# Nanobody substitutions against the competence protein ComEA

A methionine sits in a loop between two helices of ComEA, offering a flexible, nonpolar side chain just after a pair of glycines and just before a pair of glutamates. This competence protein from Gammaproteobacteria was the target, and the sequence used may represent only one domain. The binder was a 114-residue nanobody.

Target sequence: MIRTICLAALLTLGGMTAANDVASEPTVNINQADAATLAEALHGVGLARAEAIVRYREANGGFMTPEELANVSGIGLATVDRNQARIRVSDEE

Starting nanobody: QVQLQESGGGLVQAGGSLRLSCAASGSLSSFDAVGWYRQAPGKQREFVAISNEERSRYAGSVKGRFTISRDNAKNTVYLQMNSLEPEDTAVYYCNVHRRRTDYWGQGTQVTVSA

This is the structural model for those sequences.
Amino acid sequence: MIRTICLAALLTLGGMTAANDVASEPTVNINQADAATLAEALHGVGLARAEAIVRYREANGGFMTPEELANVSGIGLATVDRNQARIRVSDEE
Amino acid sequence: QVQLQESGGGLVQAGGSLRLSCAASGSLSSFDAVGWYRQAPGKQREFVAISNEERSRYAGSVKGRFTISRDNAKNTVYLQMNSLEPEDTAVYYCNVHRRRTDYWGQGTQVTVSA
């Protein structure tokens, strides 16, 4: 009887997993999300600053751009830049 | 590709006024919002003013002194700066936003002498 030799041909899916994750980076709508959701989604933004975001938009009628977050006390443009890919001001994006 | 060119900066004495202009390539009405930011020596760039077609918003330090406006026919954004103070000394940058993309100008220097 002839034994079948298994060829060790390993196909890695490393590239496939990276491609799978690119289109699904989570985002948050800073005009609609509550403070808990904002604090979870935005790096460098804790609950106190997230509550300040909510107060700001309620007082002013919402954010016009992500960069406007820098007008919220305790948030600067560096924080906005860190979160650029995570911030939306509208669901139509 | 959007290009922005700021102008109108210069040296002015405290209490004076300047009007900054920002000429945009392409239609100004295609942007969701337009704005002005500034960077003082040794500091991070900070928010000054923002506008869409309905309303304008200002940093607390400039509210009542600065006015953002636009002329859609000329594709130009303006910042009228009144009652200038030495603390207003900075490079001023024009910014426009469309969808998820920001565009920035190269800046214009404003220097306010005591």

Every structure and binding verdict here came from computation, not experiment. A script chose the substitutions, and each candidate was built on and compared with the template, the best design up to that point. Headings name nanobody residues, numbered sequentially along the chain rather than by an antibody scheme.

## Histidine 97 to tyrosine, aspartate 102 to serine

Both positions lay in the nanobody's CDR3, with no assignable contacts because the starting design lacked a reliable pose. Predicted binding was greatly improved, and this candidate became the template. Tyr97 packed against the target's Thr65, Pro66 and Val89, while Ser102 hydrogen-bonded to its Glu67. The ring plausibly suited the proline, and losing aspartate may have relieved repulsion from the glutamate, but neither effect was isolated.

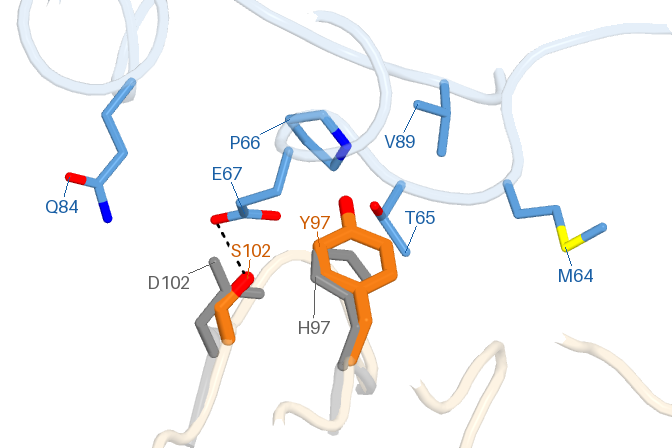
Histidine 97 to tyrosine and aspartate 102 to serine near Thr65, Pro66, Glu67 and Val89, with old side chains gray, new ones orange and target residues blue. The close-ups each come from a single predicted structure, whose polar contacts are dashed; the discussion ignores those that don't recur across predictions.

## Arginine 55 to glycine

In CDR2, Arg55 had hydrogen-bonded to the target's Gly61 backbone and packed against its Met64. The calculation favored the substitution, which was carried forward. Gly55 only grazed Met64, so the contacts did not explain the gain; perhaps Arg55 had competed with the nanobody's Arg57 for the same loop.

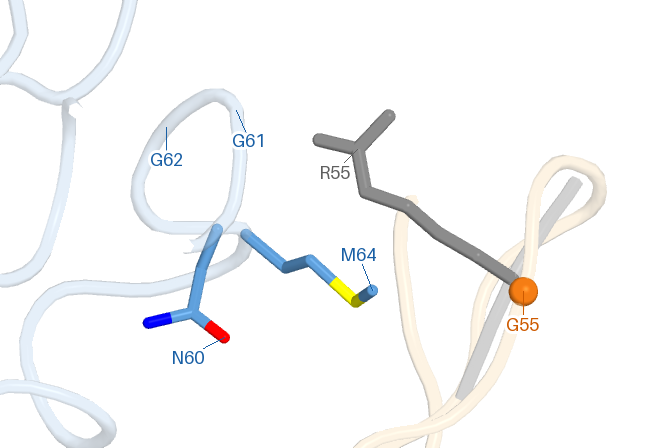
Arginine 55 to glycine beside target Gly61 and Met64.

## Asparagine 52 to glutamate, arginine 100 to histidine

Asn52 in CDR2 had rested on the target's Met64, and Arg100 in CDR3 lay near its like-charged Arg88. Predicted affinity decreased sharply. No dependable pose remained. A carboxylate against methionine may have outweighed any relief of repulsion, though either substitution could have been responsible.

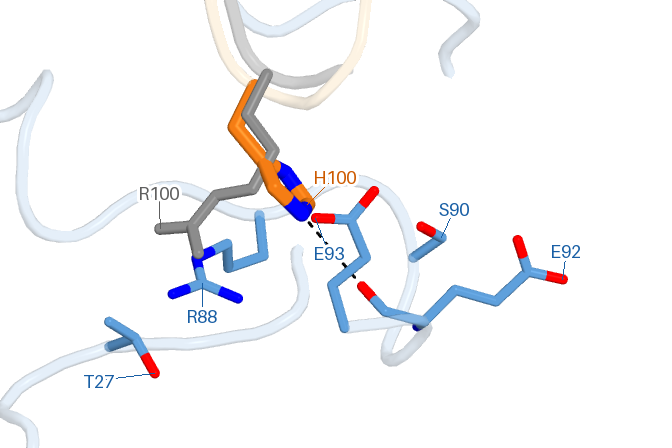
Arginine 100 to histidine near target Arg88, Glu92 and Glu93.

## Tyrosine 97 to glutamine, arginine 99 to tyrosine

Tyr97 had covered the target's Thr65, Pro66 and Val89, whereas neighboring Arg99 had no consistent contact. The pair was predicted to impair binding severely. The complex no longer modelled reliably, possibly because flexible, polar glutamine could not replace the ring's packing.

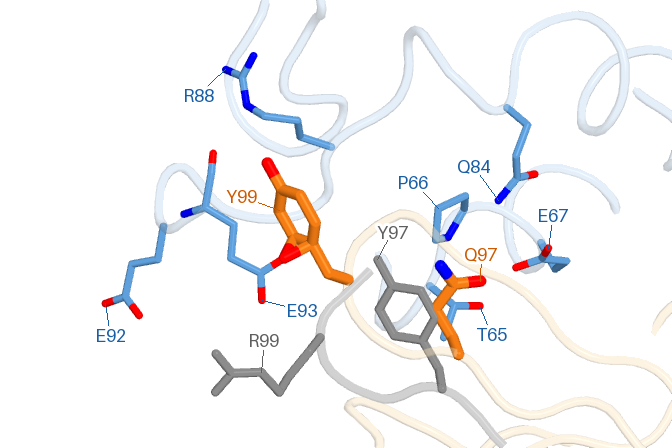
Tyrosine 97 to glutamine and arginine 99 to tyrosine near target Thr65, Pro66 and Glu92.

## Glycine 55 to phenylalanine, arginine 99 to tyrosine, serine 102 to histidine

Gly55 had brushed the target's Met64, Arg99 had no regular partner, and Ser102 had bonded to the target's Glu67. The calculation strongly disfavored this candidate. Its placement was uncertain, and the effects of the three new rings could not be separated.

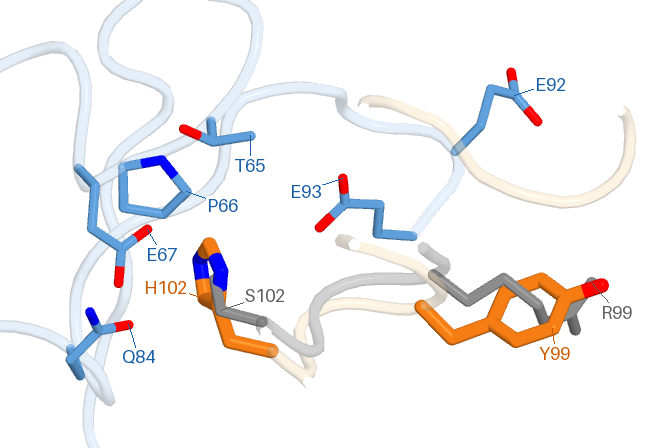
Serine 102 to histidine and arginine 99 to tyrosine near target Glu67, Gln84 and Glu92.

## Arginine 57 to tyrosine

Arg57 in CDR2 had hydrogen-bonded to the backbone of target Asn60 and Gly62, packed on Asn60, Met64 and Glu68, and formed a salt bridge with Glu68. Predicted binding was greatly reduced. No credible pose survived, suggesting that a rigid ring could not serve both the backbone and the carboxylate.

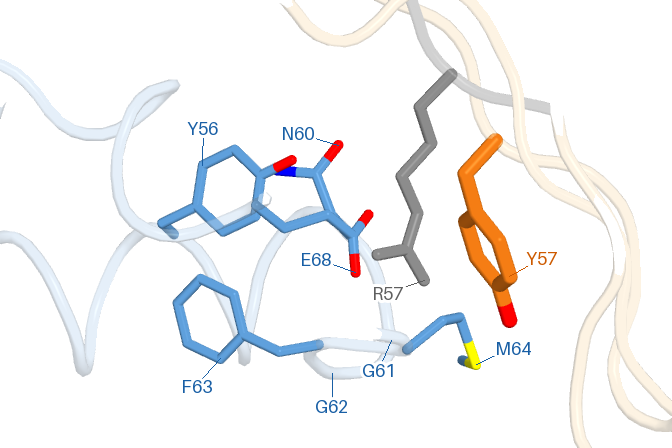
Arginine 57 to tyrosine among target Asn60, Gly62, Met64 and Glu68.

## Serine 102 to asparagine

Ser102 had supplied a hydrogen bond to the target's Glu67. Predicted affinity decreased. Asn102 nevertheless kept that bond and added packing, while the nanobody's Tyr58 gained a backbone hydrogen bond to target Asn71. The contacts left the decline unexplained.

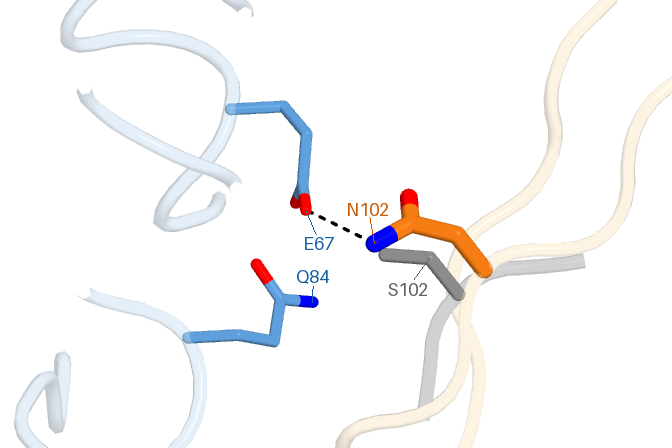
Serine 102 to asparagine beside target Glu67 and Gln84.

## Alanine 33 to phenylalanine, serine 102 to asparagine

Ala33 in CDR1 had lightly touched the target's Met64 and Thr65, and Ser102 had bonded to its Glu67. This combination was heavily disfavored by the calculation. It had no reliable pose. Since Asn102 alone had retained one, Phe33 probably added to the damage, perhaps through crowding.

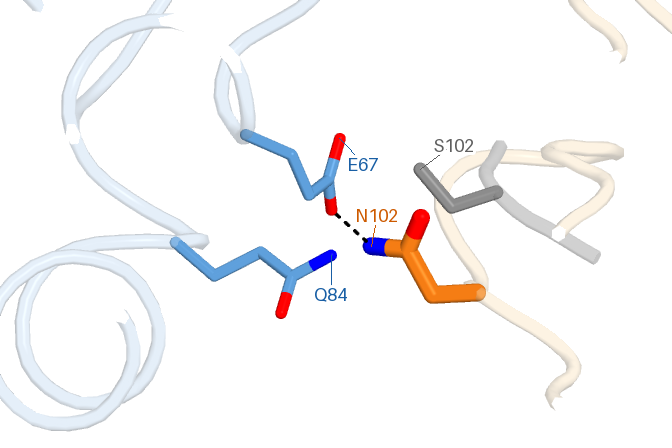
Serine 102 to asparagine near target Glu67 and Gln84.

## Glycine 55 to arginine, arginine 57 to asparagine, arginine 100 to lysine

Gly55 had skimmed the target's Met64, Arg57 had linked its Asn60 and Gly62 backbone with Glu68, and Arg100 had sat near its Arg88. Together the substitutions were predicted to improve binding, and the candidate became the template.

Arg55 now hydrogen-bonded to the backbone of target Asn60, Gly61 and Gly62 and packed on Gly61 and Met64. Asn57 bonded to the Asn60 backbone and Glu68, Lys100 grazed the target's Glu92 and Glu93, and the Tyr58 backbone bonded to its Asn71. The shorter residue at 57 may have freed the loop for Arg55, although no substitution could be credited individually.

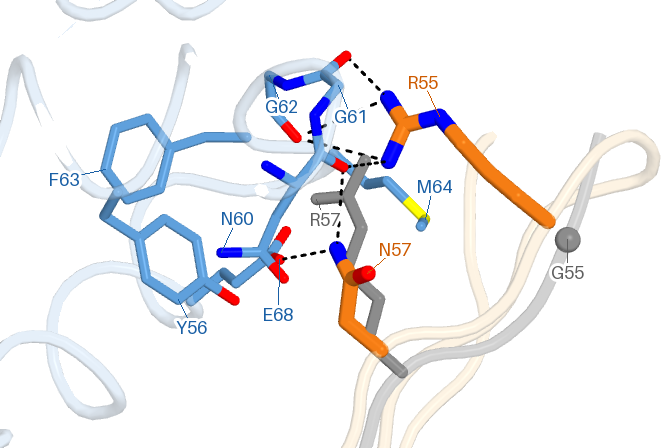
Arginine 57 to asparagine and glycine 55 to arginine along target Asn60, Gly61, Gly62, Met64 and Glu68.

## Alanine 33 to isoleucine

Ala33 had made only glancing contact with the target's Met64 and Thr65. Predicted binding was essentially unchanged, so the template stood. Ile33 packed on both, and the nanobody's Lys100 gained a salt bridge to target Glu93. A branched aliphatic group apparently fitted without net benefit.

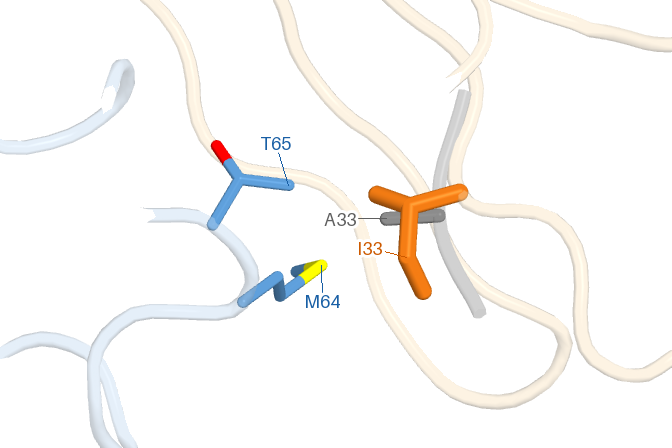
Alanine 33 to isoleucine against target Met64 and Thr65.

## Serine 51 to alanine

Ser51 in CDR2 had scarcely reached the target's Met64. Predicted affinity stayed about level, and serine was retained. Ala51 was equally peripheral, suggesting that the hydroxyl contributed little.

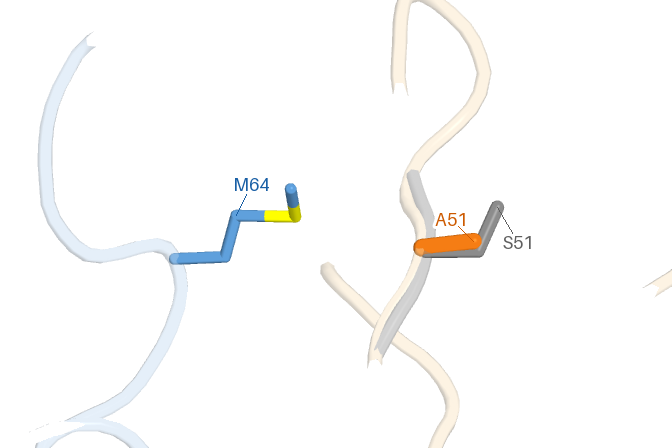
Serine 51 to alanine near target Met64.

## Isoleucine 50 to leucine, arginine 55 to tyrosine, serine 56 to proline

Within CDR2, Ile50 had packed on the target's Met64, Thr65 and Glu68, Arg55 had bonded along its loop backbone, and Ser56 had grazed Met64. Predicted binding was much reduced. Leu50 and Pro56 kept their predecessors' contacts, and the nanobody's Ala33 and Asn57 gained packing on Met64. Tyr55 bonded to Gly61 and Gly62 but not Asn60. That loss, or strain from proline, may have been costly.

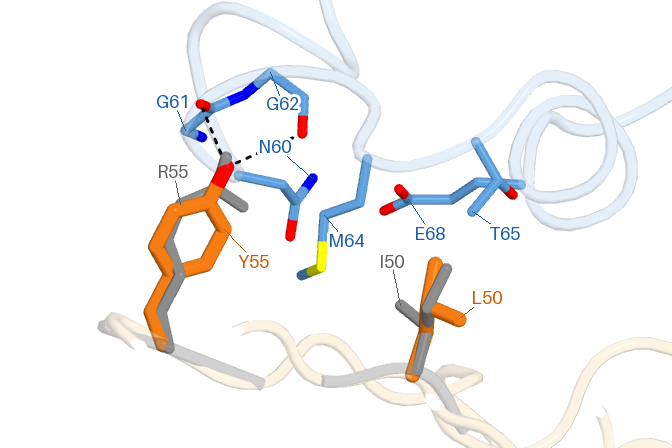
Arginine 55 to tyrosine and isoleucine 50 to leucine around target Gly61, Gly62, Met64, Thr65 and Glu68.

## Arginine 55 to histidine, alanine 59 to leucine, serine 102 to glycine

Arg55 had held the target's loop backbone, Ala59 in CDR2 had brushed its Asn71, and Ser102 had bonded to its Glu67. Predicted affinity decreased steeply. His55 kept its packing but bonded only to the Asn60 backbone, Leu59 remained marginal, and Gly102 had no lasting contact. Lost hydrogen bonds in both regions were a plausible cause.

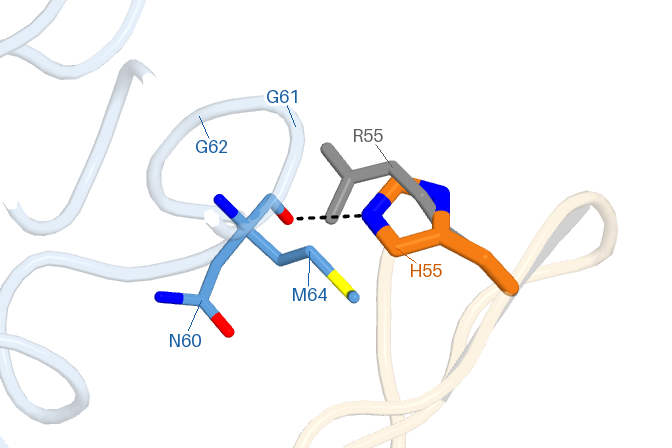
Arginine 55 to histidine beside target Asn60, Gly61, Gly62 and Met64.

## Asparagine 52 to isoleucine, alanine 59 to glutamine

Asn52 had leaned on the target's Met64, and Ala59 had just reached its Asn71. The calculation strongly disfavored the pair. Ile52 and Gln59 made the same contacts as before, which offered no explanation.

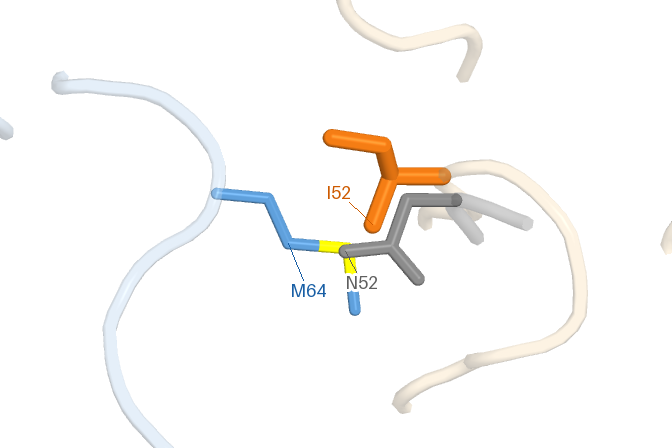
Asparagine 52 to isoleucine next to target Met64.

## Alanine 33 to proline, arginine 55 to glycine

Ala33 had bordered the target's Met64 and Thr65, while Arg55 had bonded to its backbone from Asn60 to Gly62. The substitutions were predicted to impair binding greatly. No trustworthy pose emerged. Glycine had been favored alongside Arg57, but Asn57 perhaps could not hold the loop alone; proline may also have distorted CDR1.

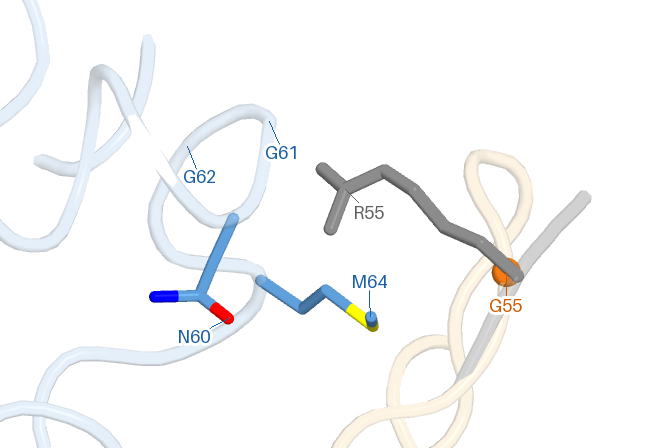
Arginine 55 to glycine, laid onto the template's pose, near target Asn60, Gly61, Gly62 and Met64.

## Asparagine 52 to histidine, asparagine 57 to glutamine, tyrosine 97 to tryptophan

Asn52 had packed on the target's Met64, Asn57 had bridged its Asn60 backbone and Glu68, and Tyr97 had covered its Thr65 and Pro66. Predicted binding was sharply reduced. His52 still met Met64 and Trp97 additionally reached Val89, but Gln57 bonded to Asn60 without Glu68, and Arg55 lost its packing on Gly61. The larger side chains may together have disturbed the fit.

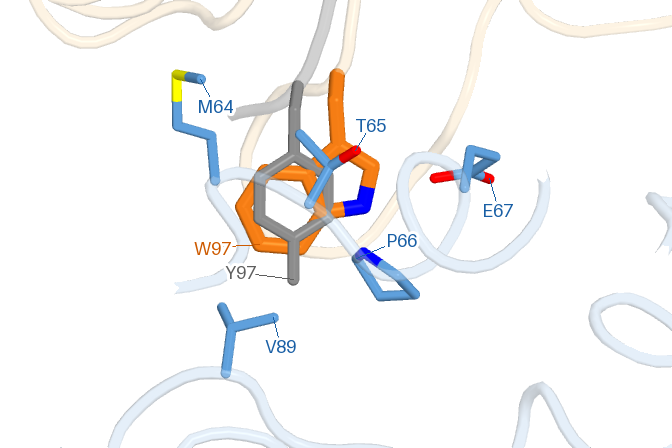
Tyrosine 97 to tryptophan over target Thr65, Pro66 and Val89.

## Alanine 33 to lysine

Ala33 had sat at the edge of the target's Met64 and Thr65. A large decrease in predicted affinity followed. The pose became unreliable. Since isoleucine had been tolerated, lysine's charge or length probably suited this uncharged patch poorly.

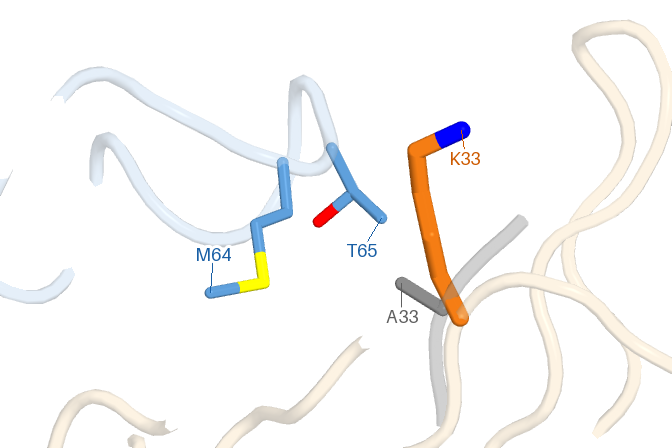
Alanine 33 to lysine near target Met64 and Thr65.

## Serine 51 to phenylalanine, serine 56 to valine

Both CDR2 serines had only skirted the target's Met64. This candidate was disfavored by the calculation. Phe51 and Val56 came no closer, and Asn57 lost its bond to the target's Asn60 backbone, suggesting that the added bulk shifted CDR2.

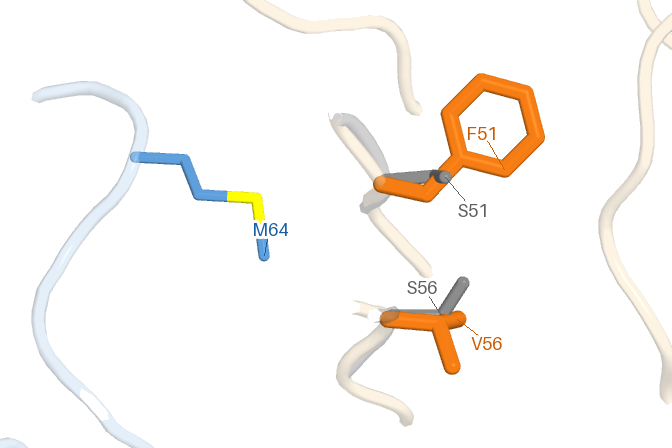
Serine 51 to phenylalanine and serine 56 to valine near target Met64.

## The resulting design and the target's preferences

The best design carried Asn57, Tyr97, Lys100 and Ser102, with the original Arg55 restored. Its predicted binding was greatly improved over the start, and its interface was modelled with confidence.

Final nanobody: QVQLQESGGGLVQAGGSLRLSCAASGSLSSFDAVGWYRQAPGKQREFVAISNEERSNYAGSVKGRFTISRDNAKNTVYLQMNSLEPEDTAVYYCNVYRRKTSYWGQGTQVTVSA

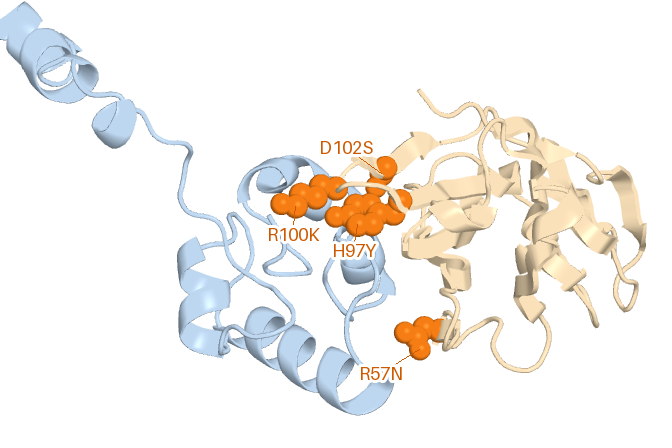
The whole final complex, with ComEA pale blue, the nanobody pale orange and side chains differing from the start as orange spheres.

The predictions favored hydrogen-bond donors along the target's backbone from Asn60 to Gly62, best supplied by Arg55 paired with a short Asn57 that also reached Glu68. The target's Met64 was covered by Ile50, Asn52 and Arg55. The favored CDR3 placed a tyrosine at 97 over target Thr65 and Pro66 and a small, neutral donor at 102 beside Glu67.

The nanobody's framework completed the modelled interface, with Tyr37 on target Glu67 and Leu77, Arg45 on Leu77, and Phe47 on Glu68, Ala70 and Asn71. These were never varied, nor was Tyr58, whose backbone bonded to Asn71.

The calculations argued against lysine at 33, tyrosine at 57 and asparagine at 102. Rings at 33 or 55, prolines at 33 or 56, bulk at 51 or 59, and replacements for Asn52 also fared poorly, though only in combinations. Extra packing alone was no guide to better predicted binding; the favored design kept its hydrogen bonds to the loop and both neighboring glutamates.